# Shaping a nanobody against a KH domain protein

The target, a KH domain protein from Candidatus Micrarchaeota: MTEFVKIPIERIKVFVGKDGSTKKKLEKKCNVEFNIDSDGDVELIGDPADIFFARDIVKAIGRGFTPEEALRLLEHDYGLYIIPLKDYAHSEKAITRLKGRVIGEKGKIKYNIEEATDSLISIYGNTIAIIAKIDTMEYAKEAIGMLIDGARHTSVLGYLAKTKREIWEARLKGHN

The starting binder, a nanobody of 112 residues: EVQLVESGGGLVQAGGSLRLSCVASGISFSLFRAAWYRQPPGNERDWVATILGDQTAYADSVKGRFTVSRDNAKNTLYLQMNSLEPEDTATYYCWDRASKIWGQGTLVTVSS

In silico complex, binder last:
């Protein structure tokens, strides 16, 4: 079975690593073979289930996550969600403004979202990508959506404080 | 500790239906990334179906006849098998990607 995923040319070195070491590690962890060309087309070869799961790891690296961050997608209940900023803004300037709102001053807003929702967020090119458990993914998406819609940072921080408590309470009920 | 236990196998006539279950044990565990495989008698284990959250994929030989689904509240993966054919005869296994654990399998025999 084979499948292709395209990543930005700038991400090829991150995917391959020094002397191909990152690619070899990813191949072992995903149980697939990766062939990548100079245009950033990644061919995935292997068992259909392994390919199906490895696609998201390749996509995550392409959207700016480190290989270590992307490998979290192989852990229990972690998923990837990609927000295409072109759906919300018509110019490079407008996209840059949205990215700045999600990052916040000195990265403070991004950090607060990640901390409150136990997520990883990558802001790269024209996308915002999220790695999170399925039980917290919607909270992270909502916080980013509020920022895209122009909500004040104080409103987003209030939402995150409430969200952090809700997640904590939900996880207590689900744990012995 | 994660354990997977398949059930629902048995003897069925060609054209019949079966529903397989795979129950996972483990706190905070779900079968978010999981798959069904089958091993026909005397053959290697073949991929049947995969689930990733709400996304599914199927082997060409079972497309339109088999449906994989998941119930998180019960930590259970299902395989609904319709229009069964003798070549579907196999031991069916579930597999969880995150834990890399296989179930013990459940035998499905489809008679002519």
């Amino acid at each position: 079975m084979t499948e292709f995923v395209k990543i930005p040319i700038e991400r090829i070195k991150v995917f391959v690593g020094k002397d191909g070491s990152t690619k070899k590690k990813l191949e072992k962890k995903c149980n697939v073979e990766f062939n990548i060309d100079s245009d950033g087309d990644v061919e995935l070869i292997g068992d259909p289930a392994d390919i199906f799961f490895a696609r998201d790891i390749v996509k995550a690296i392409g959207r700016g996550f480190t290989p270590e961050e992307a490998l979290r997608l192989l852990e229990h209940d972690y998923g990837l969600y990609i927000i295409p900023l072109k759906d919300y803004a018509h110019s490079e300037k407008a996209i840059t403004r949205l990215k700045g709102r999600v990052i916040g001053e000195k990265g403070k807003i991004k950090y607060n979202i990640e901390e409150a929702t136990d997520s990883l967020i990558s802001i790269y090119g024209n996308t915002i990508a999220i790695i999170a458990k399925i039980d917290t993914m919607e909270y992270a998406k909502e916080a980013i959506g509020m920022l895209i819609d122009g909500a004040r940072h104080t409103s987003v921080l209030g939402y995150l404080a409430k969200t952090k408590r809700e997640i904590w309470e939900a996880r207590l009920k689900g744990h012995n | 500790e994660v354990q997977l236990v398949e059930s629902g196998g048995g003897l069925v006539q060609a054209g019949g239906s079966l529903r397989l279950s795979c129950v996972a044990s483990g706190i905070s565990f779900s079968l978010f990334r999981a798959a069904w495989y089958r091993q026909p008698p005397g053959n290697e284990r073949d991929w049947v179906a995969t689930i990733l959250g709400d996304q599914t994929a199927y082997a060409d030989s079972v497309k339109g006849r088999f449906t994989v689904s998941r119930d998180n509240a019960k930590n259970t993966l299902y395989l609904q098998m319709n229009s069964l054919e003798p070549e579907d005869t196999a031991t069916y296994y579930c597999w969880d990607r995150a834990s890399k654990i296989w179930g013990q399998g459940t035998l499905v025999t489809v008679s002519s």

The site on the target includes a helix carrying Ala49, Phe52, Phe53 and Asp56, a loop containing His76 and Asp77, and a neighbouring patch of Tyr78, Gly79 and Ile134. The nanobody meets it with its three binding loops, CDR1 to CDR3, and part of its framework. Residues are numbered sequentially along each chain, not by an antibody scheme.

Every structure and outcome here is a computed prediction, not a lab measurement. Each variant is compared with the parent sequence, meaning the best design so far.

## Around the target's Phe53 and Tyr78

Q: The binder's Ala34, in CDR1, only grazes the target's Phe53. Does mutating Ala34 to Gly gain or lose affinity?

A: It loses a great deal of predicted affinity, and the variant cannot be placed reliably on the target. So faint a contact hardly explains this, but glycine's flexibility may loosen the loop's base.

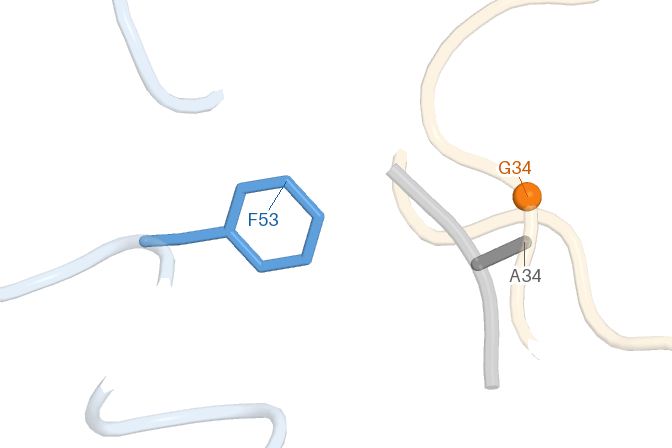
Ala34 to Gly beside the target's Phe53, with the old side chain in gray, the new residue in orange and the target in blue. These views use one predicted model apiece and draw its polar contacts as dashes; the text follows the consensus of the predictions, so the two can differ.

Q: The binder's Arg97, in CDR3, hydrogen-bonds to the backbone of the target's Lys29 and lies against its Phe53 and Leu74. Does Arg97 to Lys cost any binding?

A: Yes, predicted binding falls sharply, leaving no trustworthy structure. Lysine keeps the charge, so the position probably depends on arginine's reach or its flat, hydrogen-bonding tip.

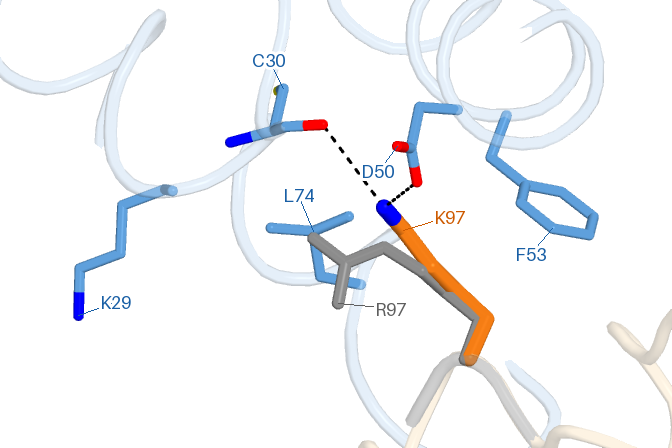
Arg97 to Lys among the target's Lys29, Cys30, Asp50, Phe53 and Leu74.

Q: The binder's Phe32, in CDR1, covers the target's Asp77, Tyr78, Gly79 and Ile134. What should we expect from Phe32 to Ile?

A: Binding is predicted to be badly impaired, and the new contacts are uncertain. Isoleucine is also hydrophobic, but its branched shape may fit this patch poorly.

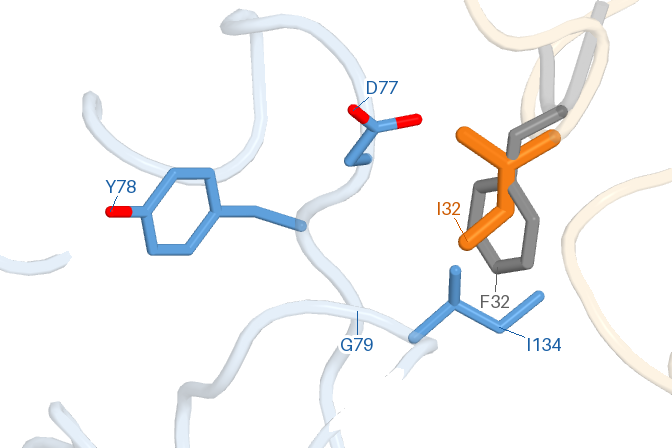
Phe32 to Ile with the target's Asp77, Tyr78, Gly79 and Ile134.

Q: The binder's Asp96, in CDR3, just brushes the target's His76. Would a colleague be right to think Asp96 to Ala weakens binding?

A: Yes, the prediction is far weaker, with no settled binding geometry. The contacts offer little explanation, though aspartate may help shape CDR3.

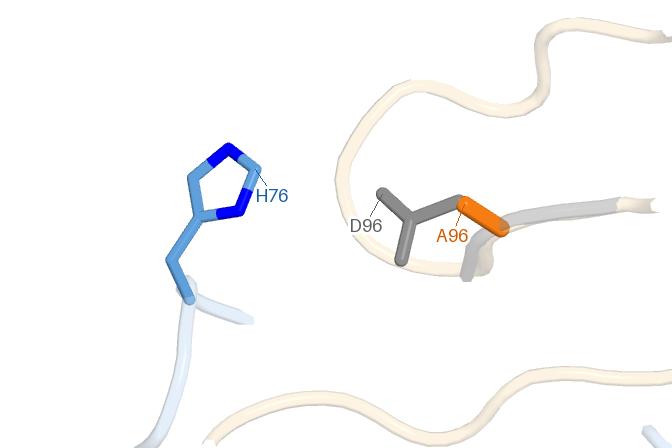
Asp96 to Ala near the target's His76, with the variant laid onto the parent's pose.

Q: The binder's Ile51, in CDR2, makes only marginal contact with the target's Phe52 and Phe53. Does affinity rise or fall with Ile51 to Leu?

A: Computed affinity falls steeply, and no convincing complex emerges. The interface gives no clear reason; moving the side chain's branch might disturb the nanobody's own packing.

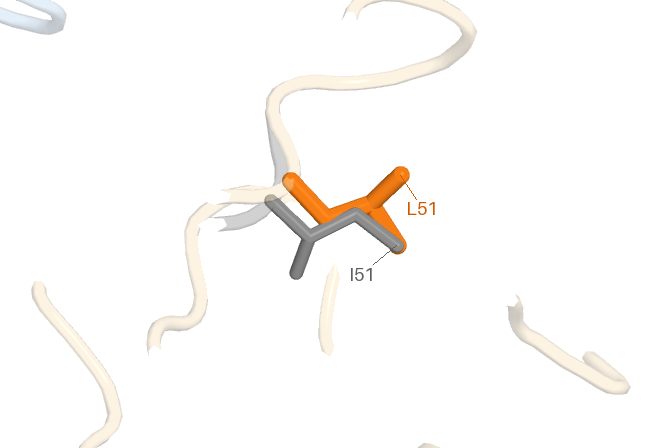
Ile51 to Leu, with no target residue close enough to be drawn.

## CDR1 and CDR2, across the target's loop and helix

Q: The binder's Phe29 rests on the target's His76. Is there a price for changing Phe29 to Tyr?

A: Yes, a heavy one in predicted binding. The added hydroxyl may be hard to accommodate, but the modelled arrangement is too uncertain to show how.

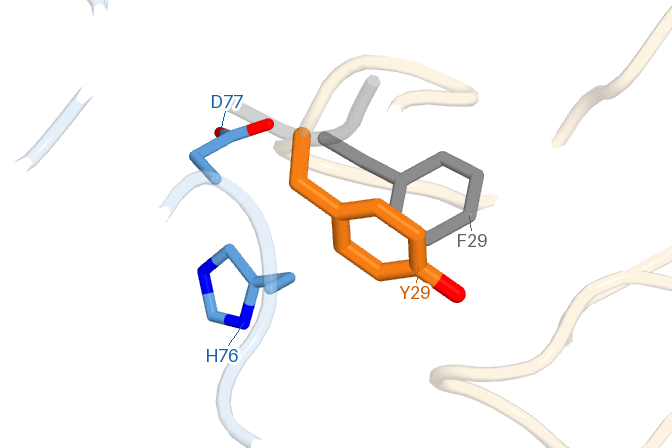
Phe29 to Tyr beside the target's His76 and Asp77.

Q: The binder's Arg33 forms a salt bridge with the target's Asp56, hydrogen-bonds to its backbone at Leu73 and Tyr78, and presses against its Phe53 and Leu73. What is the outlook for Arg33 to Tyr?

A: Expected binding is much poorer, with no dependable placement. Tyrosine lacks arginine's positive charge and multiple hydrogen-bond donors, so it probably cannot sustain this network.

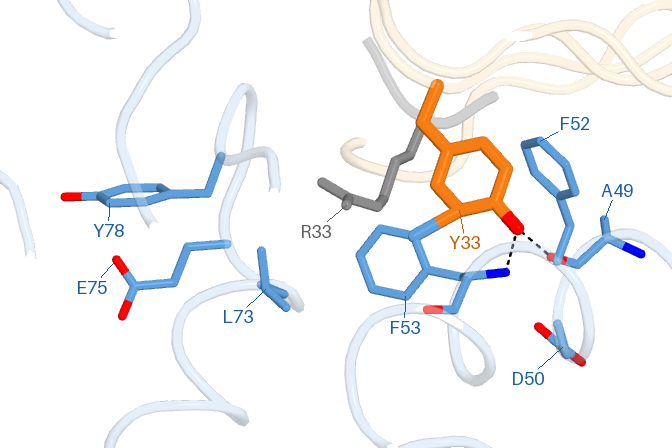
Arg33 to Tyr among target residues including Phe52, Phe53, Leu73 and Tyr78.

Q: The binder's Phe32 still lies over the target's Asp77, Tyr78, Gly79 and Ile134. Would a colleague be right to think Phe32 to Tyr weakens binding?

A: No, it is predicted to bind more strongly, and this variant becomes the parent sequence. Tyr32 stays against the target's Tyr78, Gly79 and Ile134 but no longer rests on Asp77. The ring likely preserves the fit, though no new contact explains the gain.

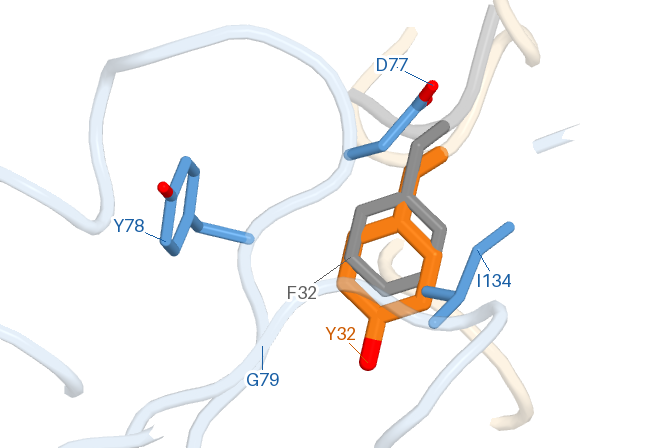
Phe32 to Tyr with the target's Asp77, Tyr78, Gly79 and Ile134.

Q: The binder's Tyr32 now sits on the target's Tyr78, Gly79 and Ile134. Does Tyr32 to Val gain or lose affinity?

A: Modelled affinity drops a long way, and the binder's position becomes unclear. With isoleucine and valine both faring badly, this patch seems to want an aromatic ring, which can lie flat where the target's glycine leaves room.

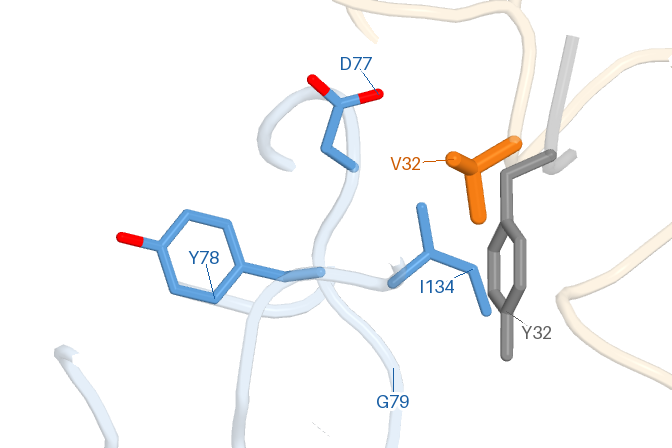
Tyr32 to Val with the target's Asp77, Tyr78, Gly79 and Ile134.

Q: The binder's Gln55, in CDR2, leans on the target's Phe52 and hydrogen-bonds to its Arg55. Does Gln55 to His cost us anything?

A: Yes, much of the predicted binding goes, along with any reliable view of the contacts. A rigid histidine ring may fit less well here than glutamine's flexible arm.

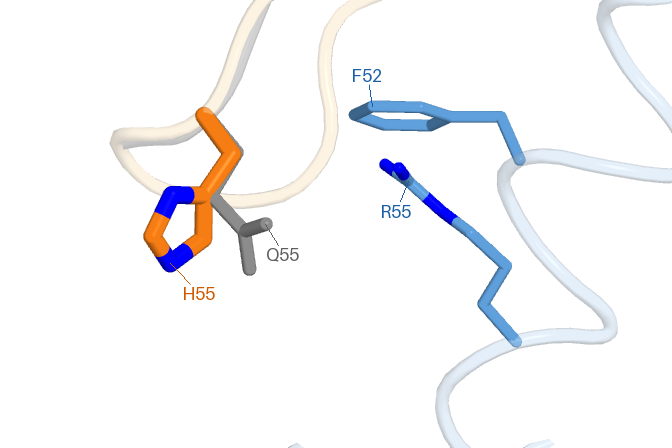
Gln55 to His beside the target's Phe52 and Arg55.

## Along the target's His76 and Asp77

Q: The binder's Ser30, in CDR1, hydrogen-bonds to the target's Asp77 through both backbone and side chain. What should we expect from Ser30 to Thr?

A: Predicted binding improves, and Thr30 joins Tyr32 in the parent sequence. Threonine keeps the hydrogen bonds and adds packing against the target's Asp77 and Ile134, while the binder's Tyr32 comes into contact with Asp77. The extra methyl group probably fills space without displacing the hydroxyl.

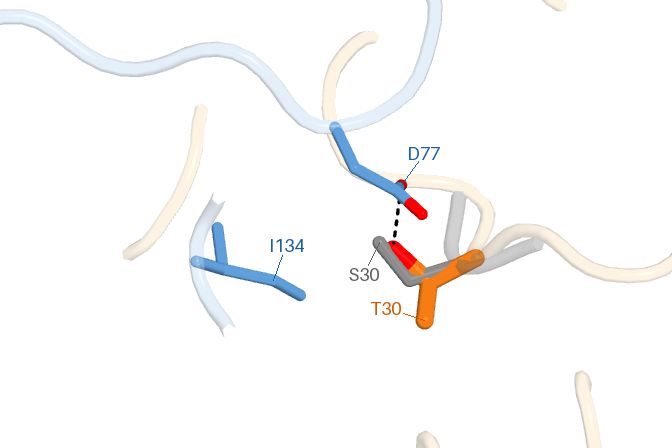
Ser30 to Thr with the target's Asp77 and Ile134.

Q: The binder's Ser99, in CDR3, scarcely reaches the target's His76. Would a colleague be right to think Ser99 to Asn weakens binding?

A: Yes, computed binding is far weaker. Asn99 still only skims His76, but the binder's Thr30 loses contact with the target's Ile134, and the binder's Arg33 loses its salt bridge to the target's Asp56. This suggests that a mutation at the edge can shift the wider interface.

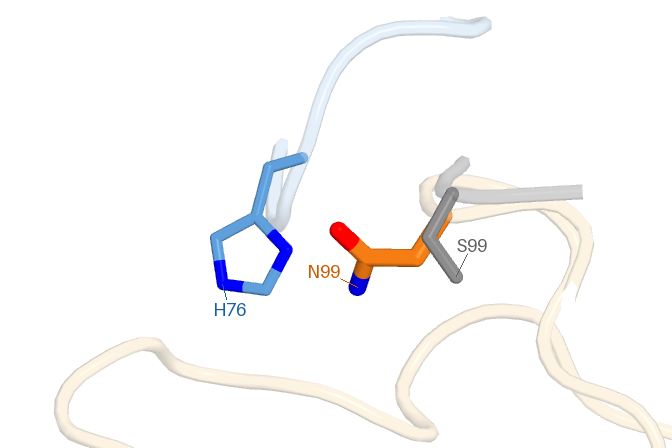
Ser99 to Asn near the target's His76.

Q: The binder's Ala98 nestles against the target's His76. Does affinity rise or fall with Ala98 to Val?

A: Predicted affinity plunges, and no well-defined complex remains. Valine may simply be too bulky for the space.

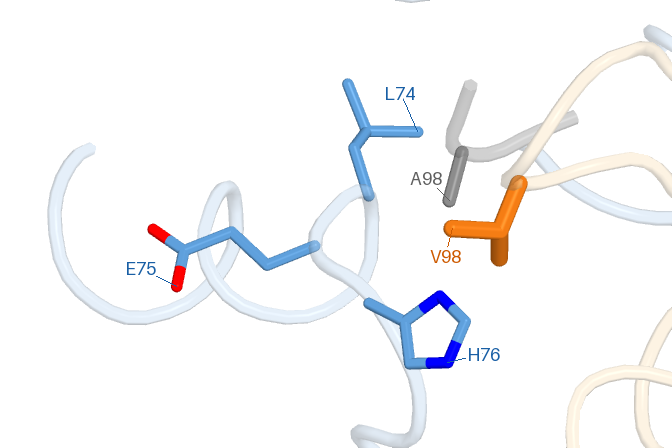
Ala98 to Val with the target's Leu74, Glu75 and His76.

Q: The binder's Phe29 still touches the target's His76. With Thr30 and Tyr32 in the parent sequence, does Phe29 to Tyr cost any binding?

A: Yes, the predicted loss is again large. Tyr29 contacts both His76 and Asp77 on the target, but the binder's Thr30 loses its side-chain hydrogen bond to Asp77. Tyrosine may interfere with that neighbouring bond, which could also explain its earlier result.

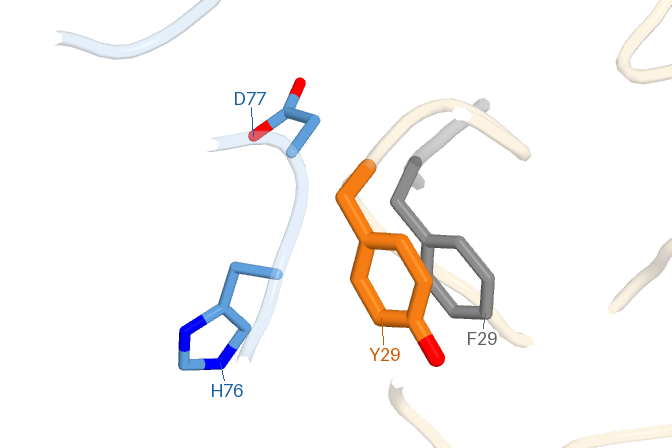
Phe29 to Tyr in the updated parent sequence, beside the target's His76 and Asp77.

## Facing the target's Ala49

Q: The binder's Ala35, at the end of CDR1, lightly touches the target's Ala49. What is the outlook for Ala35 to Val?

A: Binding is predicted to be severely impaired. Val35 packs against the target's Ala49 and Phe53, but the binder's Arg33 loses its salt bridge. The binder's Tyr32 and Tyr37 also lose their packing against the target's Asp77 and Asp47, respectively. The added bulk plausibly wedges the surfaces apart.

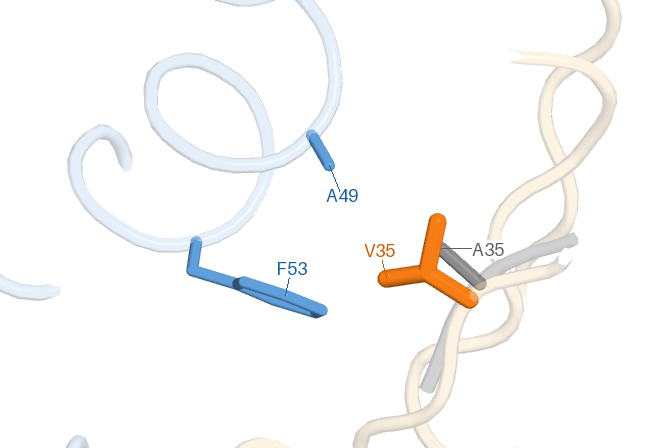
Ala35 to Val with the target's Ala49 and Phe53.

## The whole interface

The best design overall combines Phe32 to Tyr with Ser30 to Thr, and its predicted binding is far better than that of the starting nanobody.

Its sequence: EVQLVESGGGLVQAGGSLRLSCVASGISFTLYRAAWYRQPPGNERDWVATILGDQTAYADSVKGRFTVSRDNAKNTLYLQMNSLEPEDTATYYCWDRASKIWGQGTLVTVSS

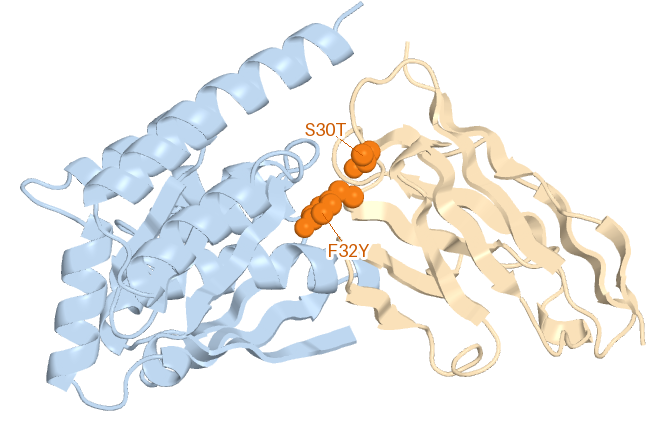
The final complex, with the target in pale blue, the binder in pale orange and the mutated Thr30 and Tyr32 side chains as orange spheres.

In this confidently modelled interface, CDR1 carries much of the contact. The predictions favor arginine at binder position 33, pairing with the target's Asp56 and nearby backbone. They favor an aromatic ring at 32, preferably tyrosine, and threonine at 30, which both bonds to and packs against the target's Asp77.

Elsewhere on the binder, they favor keeping the long Arg97, the flexible Gln55, and Phe29 and the small Ala98 beside the target's His76. The binder's Tyr37, Trp47, Thr50, Leu52 and Ala57 cover the target from Asp47 to Phe53, though no variant tests them.

The predictions disfavor branched aliphatic side chains at binder position 32, a hydroxyl on the ring at 29, and extra bulk at 35, 98 or 99. They also favor leaving the binder's Ala34, Ile51 and Asp96 alone, even though these hardly meet the target.